Scientist: How does a minibinder hold a surface that mixes an exposed strand edge, a greasy helical patch and scattered charges? The target is the small peptidoglycan-associated lipoprotein from Paenibacillus.

Its sequence is: MKKTKFLLILLFFLLTAGCTGSSKDEKIESLYSKSDDTYMIHLFYEYKTQLDEELLSYMNSSDELLKIINGIQVYDVDRKDNQSKIKSLDIDNFPTILVTNNKDIKLTTHDIEEVKLFFDNIVN

The starting binder is: LEYTIESVTKNDDDEVEVKVRLDSPNGRVQRFNLGDDAEEKDGVKTAIFLLIVPVKDLDDEDGEYTSYLVEIEVSLDLDTGEVDVDVDIEEV

This is the structural model for those sequences.
Amino acid sequence: MKKTKFLLILLFFLLTAGCTGSSKDEKIESLYSKSDDTYMIHLFYEYKTQLDEELLSYMNSSDELLKIINGIQVYDVDRKDNQSKIKSLDIDNFPTILVTNNKDIKLTTHDIEEVKLFFDNIVN
Amino acid sequence: LEYTIESVTKNDDDEVEVKVRLDSPNGRVQRFNLGDDAEEKDGVKTAIFLLIVPVKDLDDEDGEYTSYLVEIEVSLDLDTGEVDVDVDIEEV
């Protein structure tokens, strides 16, 4: 009786010590930039395309874009460490481009022209 | 292109946050999180982050645009709690 009661108390402590936050929220937060006024571009691809080169060429077209875009993070679907993130973000169509600031996903698209329009409206 | 690892933080759930600052005029502190999506092998969790960073001296109107591929590998030894951060930067 005493040993069984001790084991149940120990098991109860183990259960309460395991609380963690949502893994989806953590994966989304990892996409965020450091401030409201700066952005990250996230490119998810299944097959390598020229989209990373096109995005880079666009960013390099204007000093104003370089002031607000931190960079392009790229995600190859075939990498195991990317597959969990892609699943958690419900990305099922490629290529996909996300634009994030420090707290929100501001744009989700499959079309680089929507990315250009988004930033052109910011920098004029 | 130079960099500074500003912080490495591990919590009780074997999650790691790394903050890296890239030393460029348009550089910002970047945050990388190793969590449950990391590959685990032989008691080590590993994640690799790939970043394309355009760089220009914004005070030089005629300055050239230079681009870098930044690879950041974060690993956590689950037995020792030791975190290793490896940053490789290549001009592209």

Colleague: It has to make up for the water it displaces from polar groups while fitting the nonpolar ones. The structures and the direction of each binding change are computed, with no measurement to confirm them. Each variant carries one or more swaps in the binder and is compared with the parent sequence, the best design up to that point.

Scientist: What does p.Ala47Glu do, in the fifth strand?

Colleague: It ranks about the same, so it is not kept. Alanine only grazes the target's Asp81, whereas glutamate forms a salt bridge with its Lys85. That pairing may only just repay the cost of taking the charges away from water.

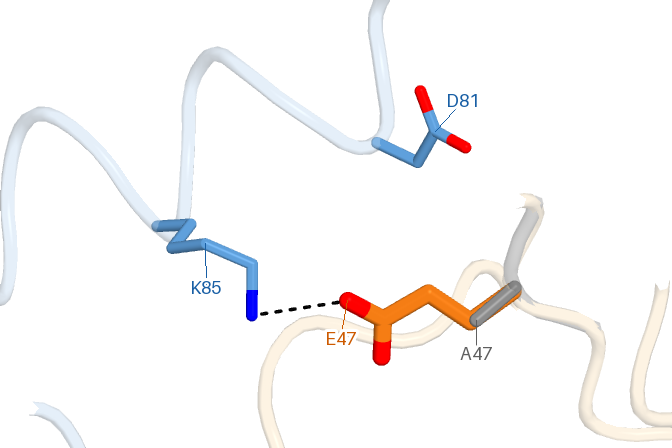
The p.Ala47Glu swap, with the old side chain gray, the new one orange, and target Asp81 and Lys85 blue. In every panel, a dashed line is a polar contact in that particular model; the discussion ignores those that don't recur across predictions.

Scientist: And p.Lys19Asn, in the second strand?

Colleague: It is predicted to improve binding, and it joins the parent sequence. The old lysine puts a positive charge beside the target's Lys34. Neutral asparagine hydrogen-bonds to that same residue, so a repulsion appears to give way to an attraction.

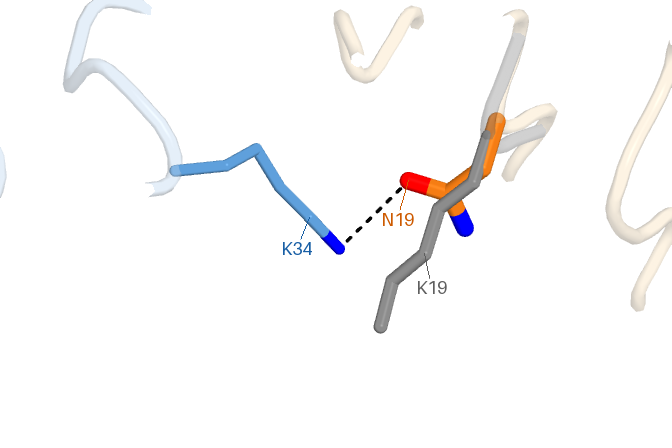
The p.Lys19Asn swap beside target Lys34.

Scientist: What about p.Asp36Pro in a loop, with p.Leu50Phe in the fifth strand?

Colleague: The ranking hardly moves, and neither is retained. Proline gives up aspartate's salt bridge to the target's Lys27. Phenylalanine preserves the backbone hydrogen bond to target Val74, but its packing moves from that residue to target Arg79.

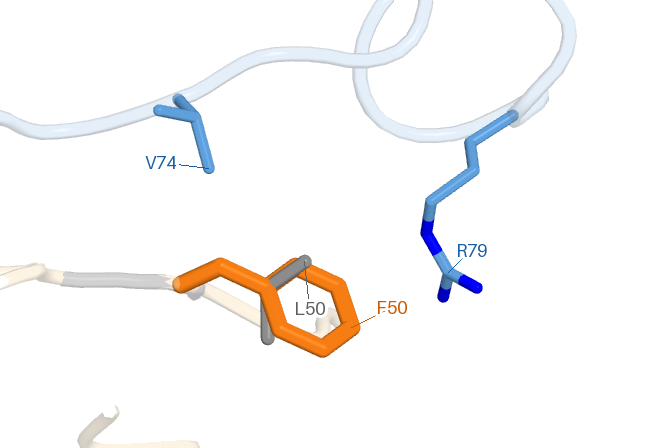
The p.Leu50Phe swap with target Val74 and Arg79.

Scientist: How does p.Gln30Lys, in the third strand, fare with the loop swap p.Asp37Phe?

Colleague: This variant ranks worse. Lys30 hydrogen-bonds to the backbone of target Ile69, where glutamine bonded to target Asn70. Phe37 rests against target Lys85 but cannot make aspartate's salt bridge, and the binder's Asp36 loses its bridge too. Lost charge pairing is a plausible cause, though the swaps are not separated.

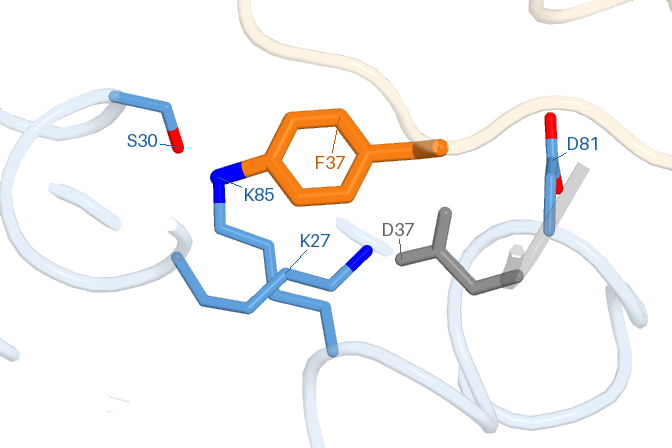
The p.Asp37Phe swap near target Lys27, Ser30, Asp81 and Lys85, with the old binder overlaid on the new pose.

Scientist: Take p.Glu39Trp in the fourth strand and p.Lys56Glu in a loop.

Colleague: Together they are predicted to destabilize the complex greatly, and the binder sits differently. Glu39 lay against target Lys80, and Lys56 formed a salt bridge with target Asp63; neither replacement finds a lasting partner. An acid facing that aspartate would probably be repelled, but either swap could contribute.

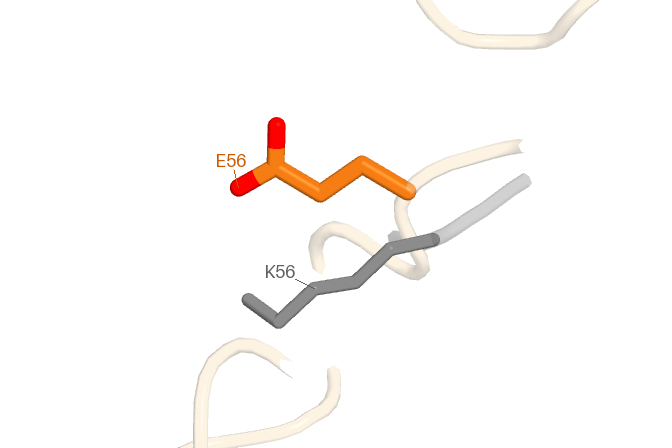
The p.Lys56Glu swap, with the old binder overlaid on the new pose.

Scientist: What happens with p.Val44Ile, in the fifth strand?

Colleague: By the score it is equivalent, so valine stays. Neither side chain makes a consistent contact with the target, which presumably leaves the extra carbon nothing to do.

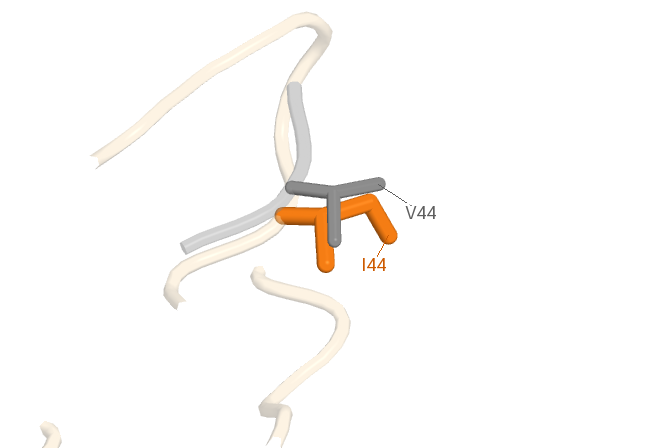
The p.Val44Ile swap, with no target residue near enough to draw.

Scientist: And p.Lys41Glu, in the fourth strand, combined with p.Leu50Phe?

Colleague: Predicted binding is essentially unchanged, and the parent sequence stands. Position 41 does not engage the target with either charge. Phe50 again keeps the backbone bond to target Val74 and leans on target Arg79.

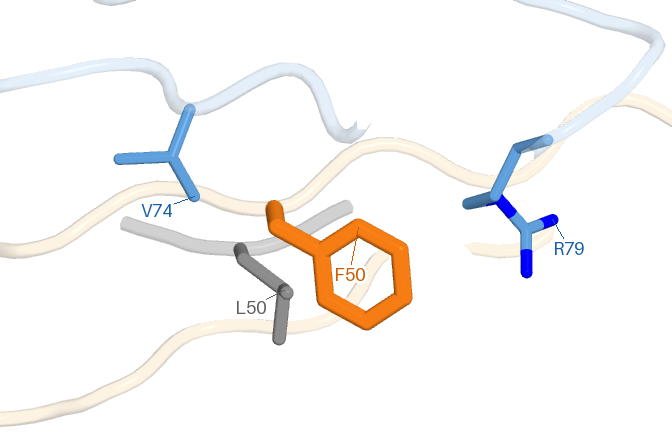
The p.Leu50Phe swap next to target Val74 and Arg79.

Scientist: Suppose p.Asp36Pro comes with p.Phe49Tyr, in the fifth strand.

Colleague: That variant ranks far better, and both swaps enter the parent sequence. The binder shifts: in place of aspartate's salt bridge, Pro36 makes a backbone hydrogen bond to target Lys27 and nestles against target Glu26. The binder's Glu15, formerly close to that glutamate, now pairs with the lysine, although binder Glu17 approaches the acid instead. Tyr49, like phenylalanine, merely brushes target Gln73, so contacts do not explain its part. Proline may stiffen the loop usefully, but it brought no gain alongside Phe50, so the credit stays with the pair.

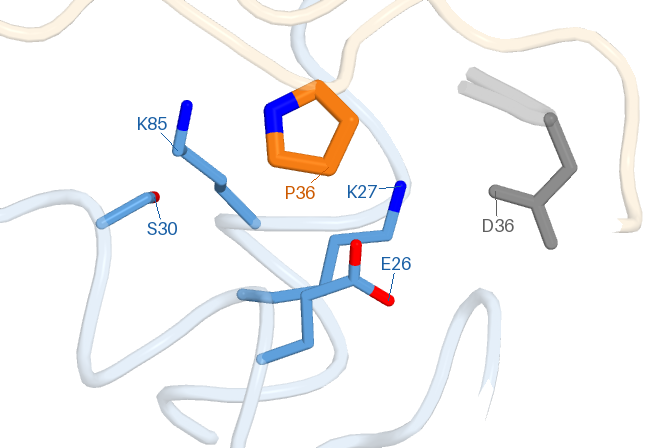
The p.Asp36Pro swap near target Glu26, Lys27, Ser30 and Lys85, with the old binder overlaid on the new pose.

Scientist: What does p.Arg31Trp do in the third strand?

Colleague: It is less likely to bind, by the model. Both residues lie against target Lys34 and bond through their backbone to target Asn70, so the contacts offer no clear reason. A rigid ring may suit this polar spot less than a flexible chain.

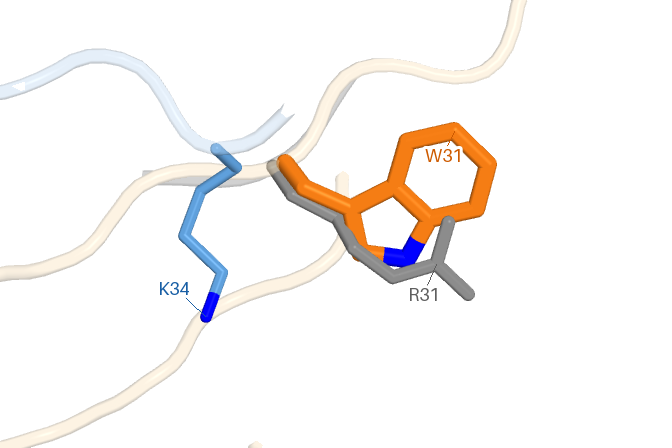
The p.Arg31Trp swap beside target Lys34.

Scientist: How about the loop swap p.Ala38Thr?

Colleague: It is far inferior by the score. Either residue only skims the target's Lys80 and Asp81. Elsewhere, binder Asn33 loses its hydrogen bond to the backbone of target Ser30, and binder Glu15 nears target Glu26. A branched side chain may distort the loop.

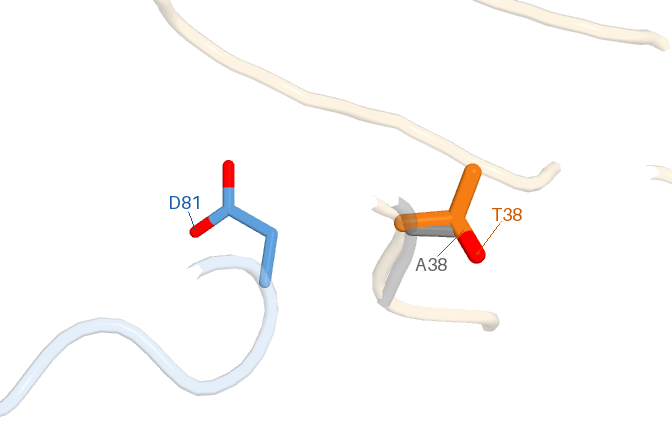
The p.Ala38Thr swap near target Asp81.

Scientist: And p.Asn33Leu, in the third strand, with p.Leu50Pro?

Colleague: They are predicted to impair binding severely. Leu33 touches target Ser30 but cannot reproduce asparagine's hydrogen bond. Pro50 retains a backbone bond to target Val74, though proline lacks an amide hydrogen and generally suits strands poorly. The binder shifts and its Glu15 loses the bridge to target Lys27; either swap could be responsible.

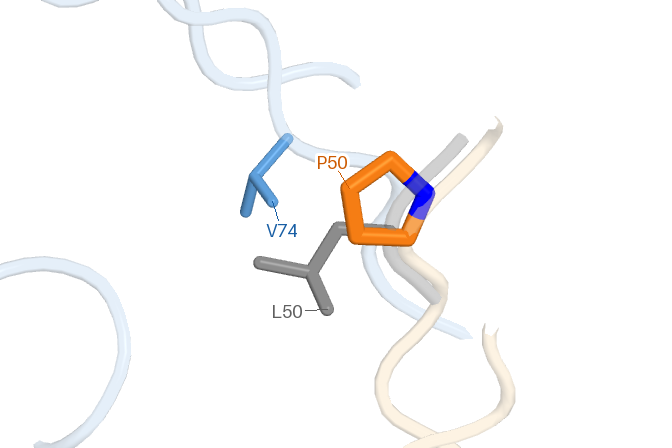
The p.Leu50Pro swap with target Val74.

Scientist: What comes of p.Ser67Phe, in the sixth strand?

Colleague: It ranks far worse. Serine fits against target Leu56 and hydrogen-bonds to target Asn60. Phenylalanine touches both, plus target Leu66, but forfeits the bond. Its bulk seems to displace the binder, whose Glu15 and Asn19 lose their links to the target's lysines.

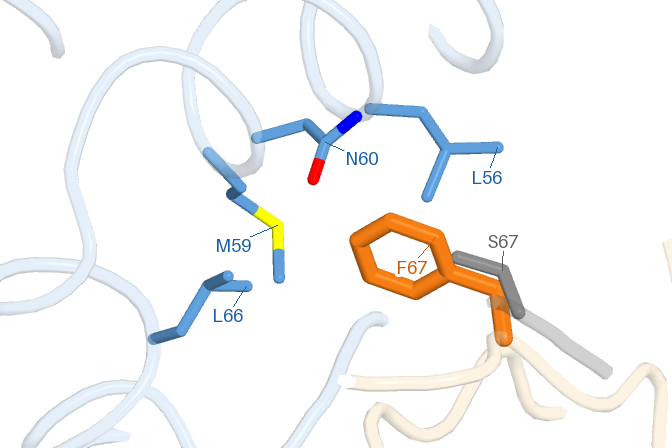
The p.Ser67Phe swap among target Leu56, Met59, Asn60 and Leu66.

Scientist: Consider p.Asp13Thr and p.Ala38Asp, both in loops.

Colleague: By the model, this variant is much less likely to bind. Position 13 lets go of target Ser22, position 38 loses its light touch on target Lys80 and Asp81, and the binder moves. The new aspartate may be repelled by target Asp81. Given the threonine result, size could also matter, though position 13 may share the blame.

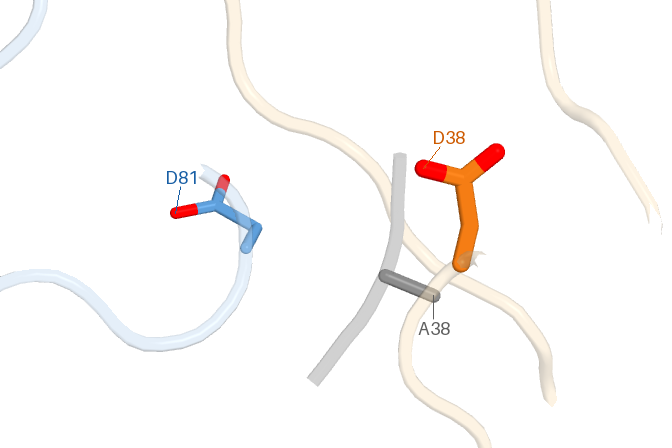
The p.Ala38Asp swap near target Asp81.

Scientist: What about the loop swap p.Asp37Ser?

Colleague: It is inferior by the score. Serine rests against target Asp81, and the salt bridge to target Lys85 is gone. The Phe37 variant also lost that bridge, which suggests the negative charge is useful here.

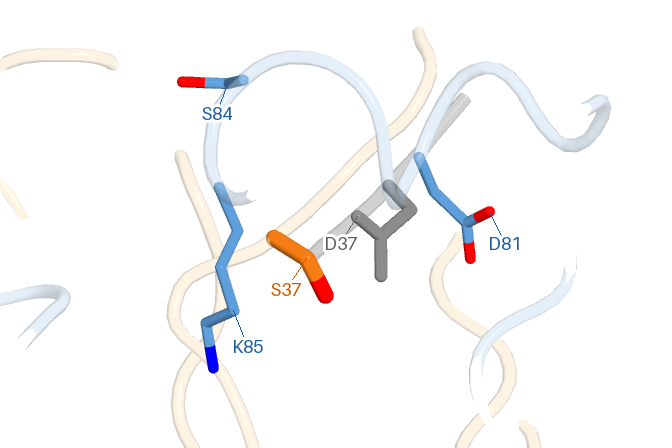
The p.Asp37Ser swap with target Asp81, Ser84 and Lys85.

Scientist: And p.Arg31Ala, in the third strand?

Colleague: It is predicted to destabilize the complex strongly. Alanine still touches target Lys34, but the binder shifts and the backbone bond to target Asn70 disappears. Tryptophan kept that bond and cost less, so a large side chain may help position this strand.

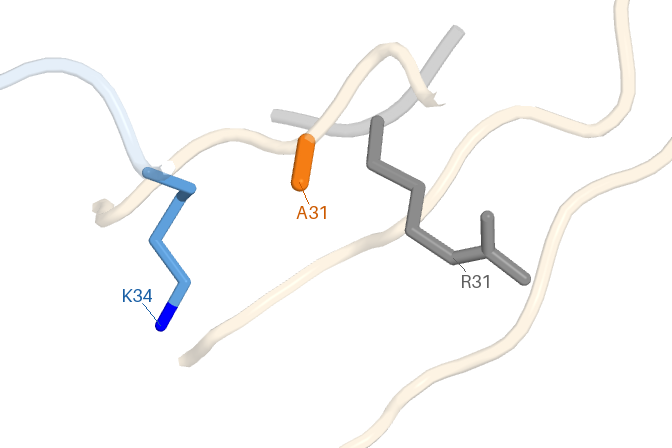
The p.Arg31Ala swap beside target Lys34.

Scientist: How does p.Leu50Phe do alone?

Colleague: It ranks about level with the parent sequence, which keeps leucine. The backbone bond to target Val74 persists, suggesting that strand pairing matters more here than the choice between these side chains.

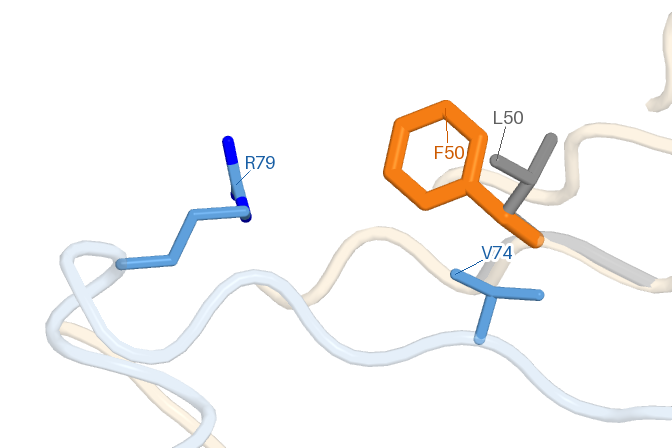
The p.Leu50Phe swap alongside target Val74 and Arg79.

Scientist: What does the loop swap p.Lys56Tyr bring?

Colleague: The variant ranks far worse. Lysine lies against the target's Asp63 and Leu66 and forms a salt bridge with the aspartate. With tyrosine, the binder cannot be placed reliably, so its contacts are unknown. A need for positive charge would fit both this and the Glu56 variant.

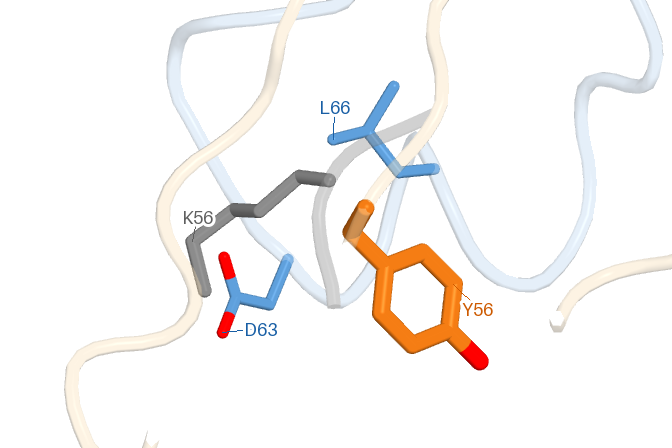
The p.Lys56Tyr swap near target Asp63 and Leu66, with the variant overlaid on the earlier design's pose.

Scientist: And p.Pro54Glu, in the fifth strand?

Colleague: It is predicted to impair binding greatly. Proline sits against the target's Met59 and Leu66, while glutamate holds no lasting contact and the binder adopts another orientation. Burying a charge on that greasy patch is probably too costly.

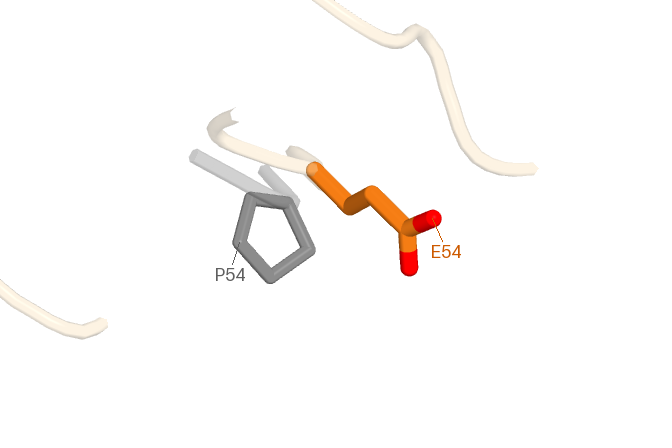
The p.Pro54Glu swap, with the old binder overlaid on the new pose.

Scientist: Which design comes out best overall?

Colleague: The one carrying p.Lys19Asn, p.Asp36Pro and p.Phe49Tyr. It ranks far better than the start, and its interface is predicted with confidence.

Its sequence is: LEYTIESVTKNDDDEVEVNVRLDSPNGRVQRFNLGPDAEEKDGVKTAIYLLIVPVKDLDDEDGEYTSYLVEIEVSLDLDTGEVDVDVDIEEV

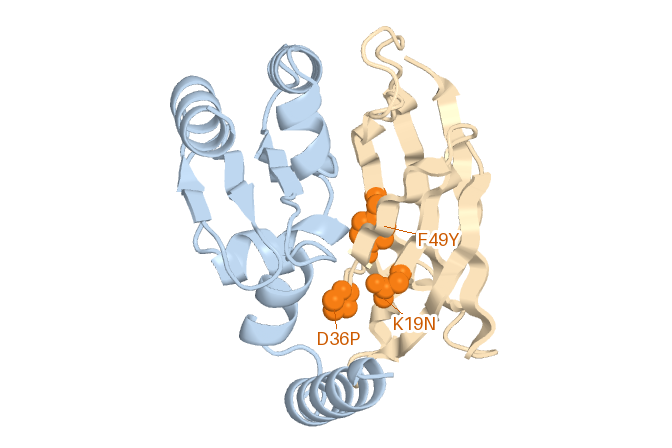
The whole final complex, with the target pale blue, the binder pale orange, and side chains that differ from the start as orange spheres.

Scientist: So what does this target want from a binder?

Colleague: The predictions favor a strand that pairs, backbone to backbone, through binder positions 50 and 52 with target Val74 and Ile72. Leucine and phenylalanine serve about equally at 50. Nonpolar Ile52, Pro54 and Leu58 of the binder cover the helical patch around target Leu56, Met59 and Leu66, with a small hydrogen-bonding residue at binder position 67.

Around that core, they favor matched polar partners: binder Lys56 for target Asp63, binder Asp37 for target Lys85, binder Glu15 for target Lys27, and neutral Asn19 facing target Lys34. The binder also ranks best with a long arginine at 31, a small alanine at 38, and Pro36 together with Tyr49.

They argue against a positive charge at binder position 19, an acid at 54, removing the charge at 37 or 56, trimming 31, and adding bulk at 38 or 67.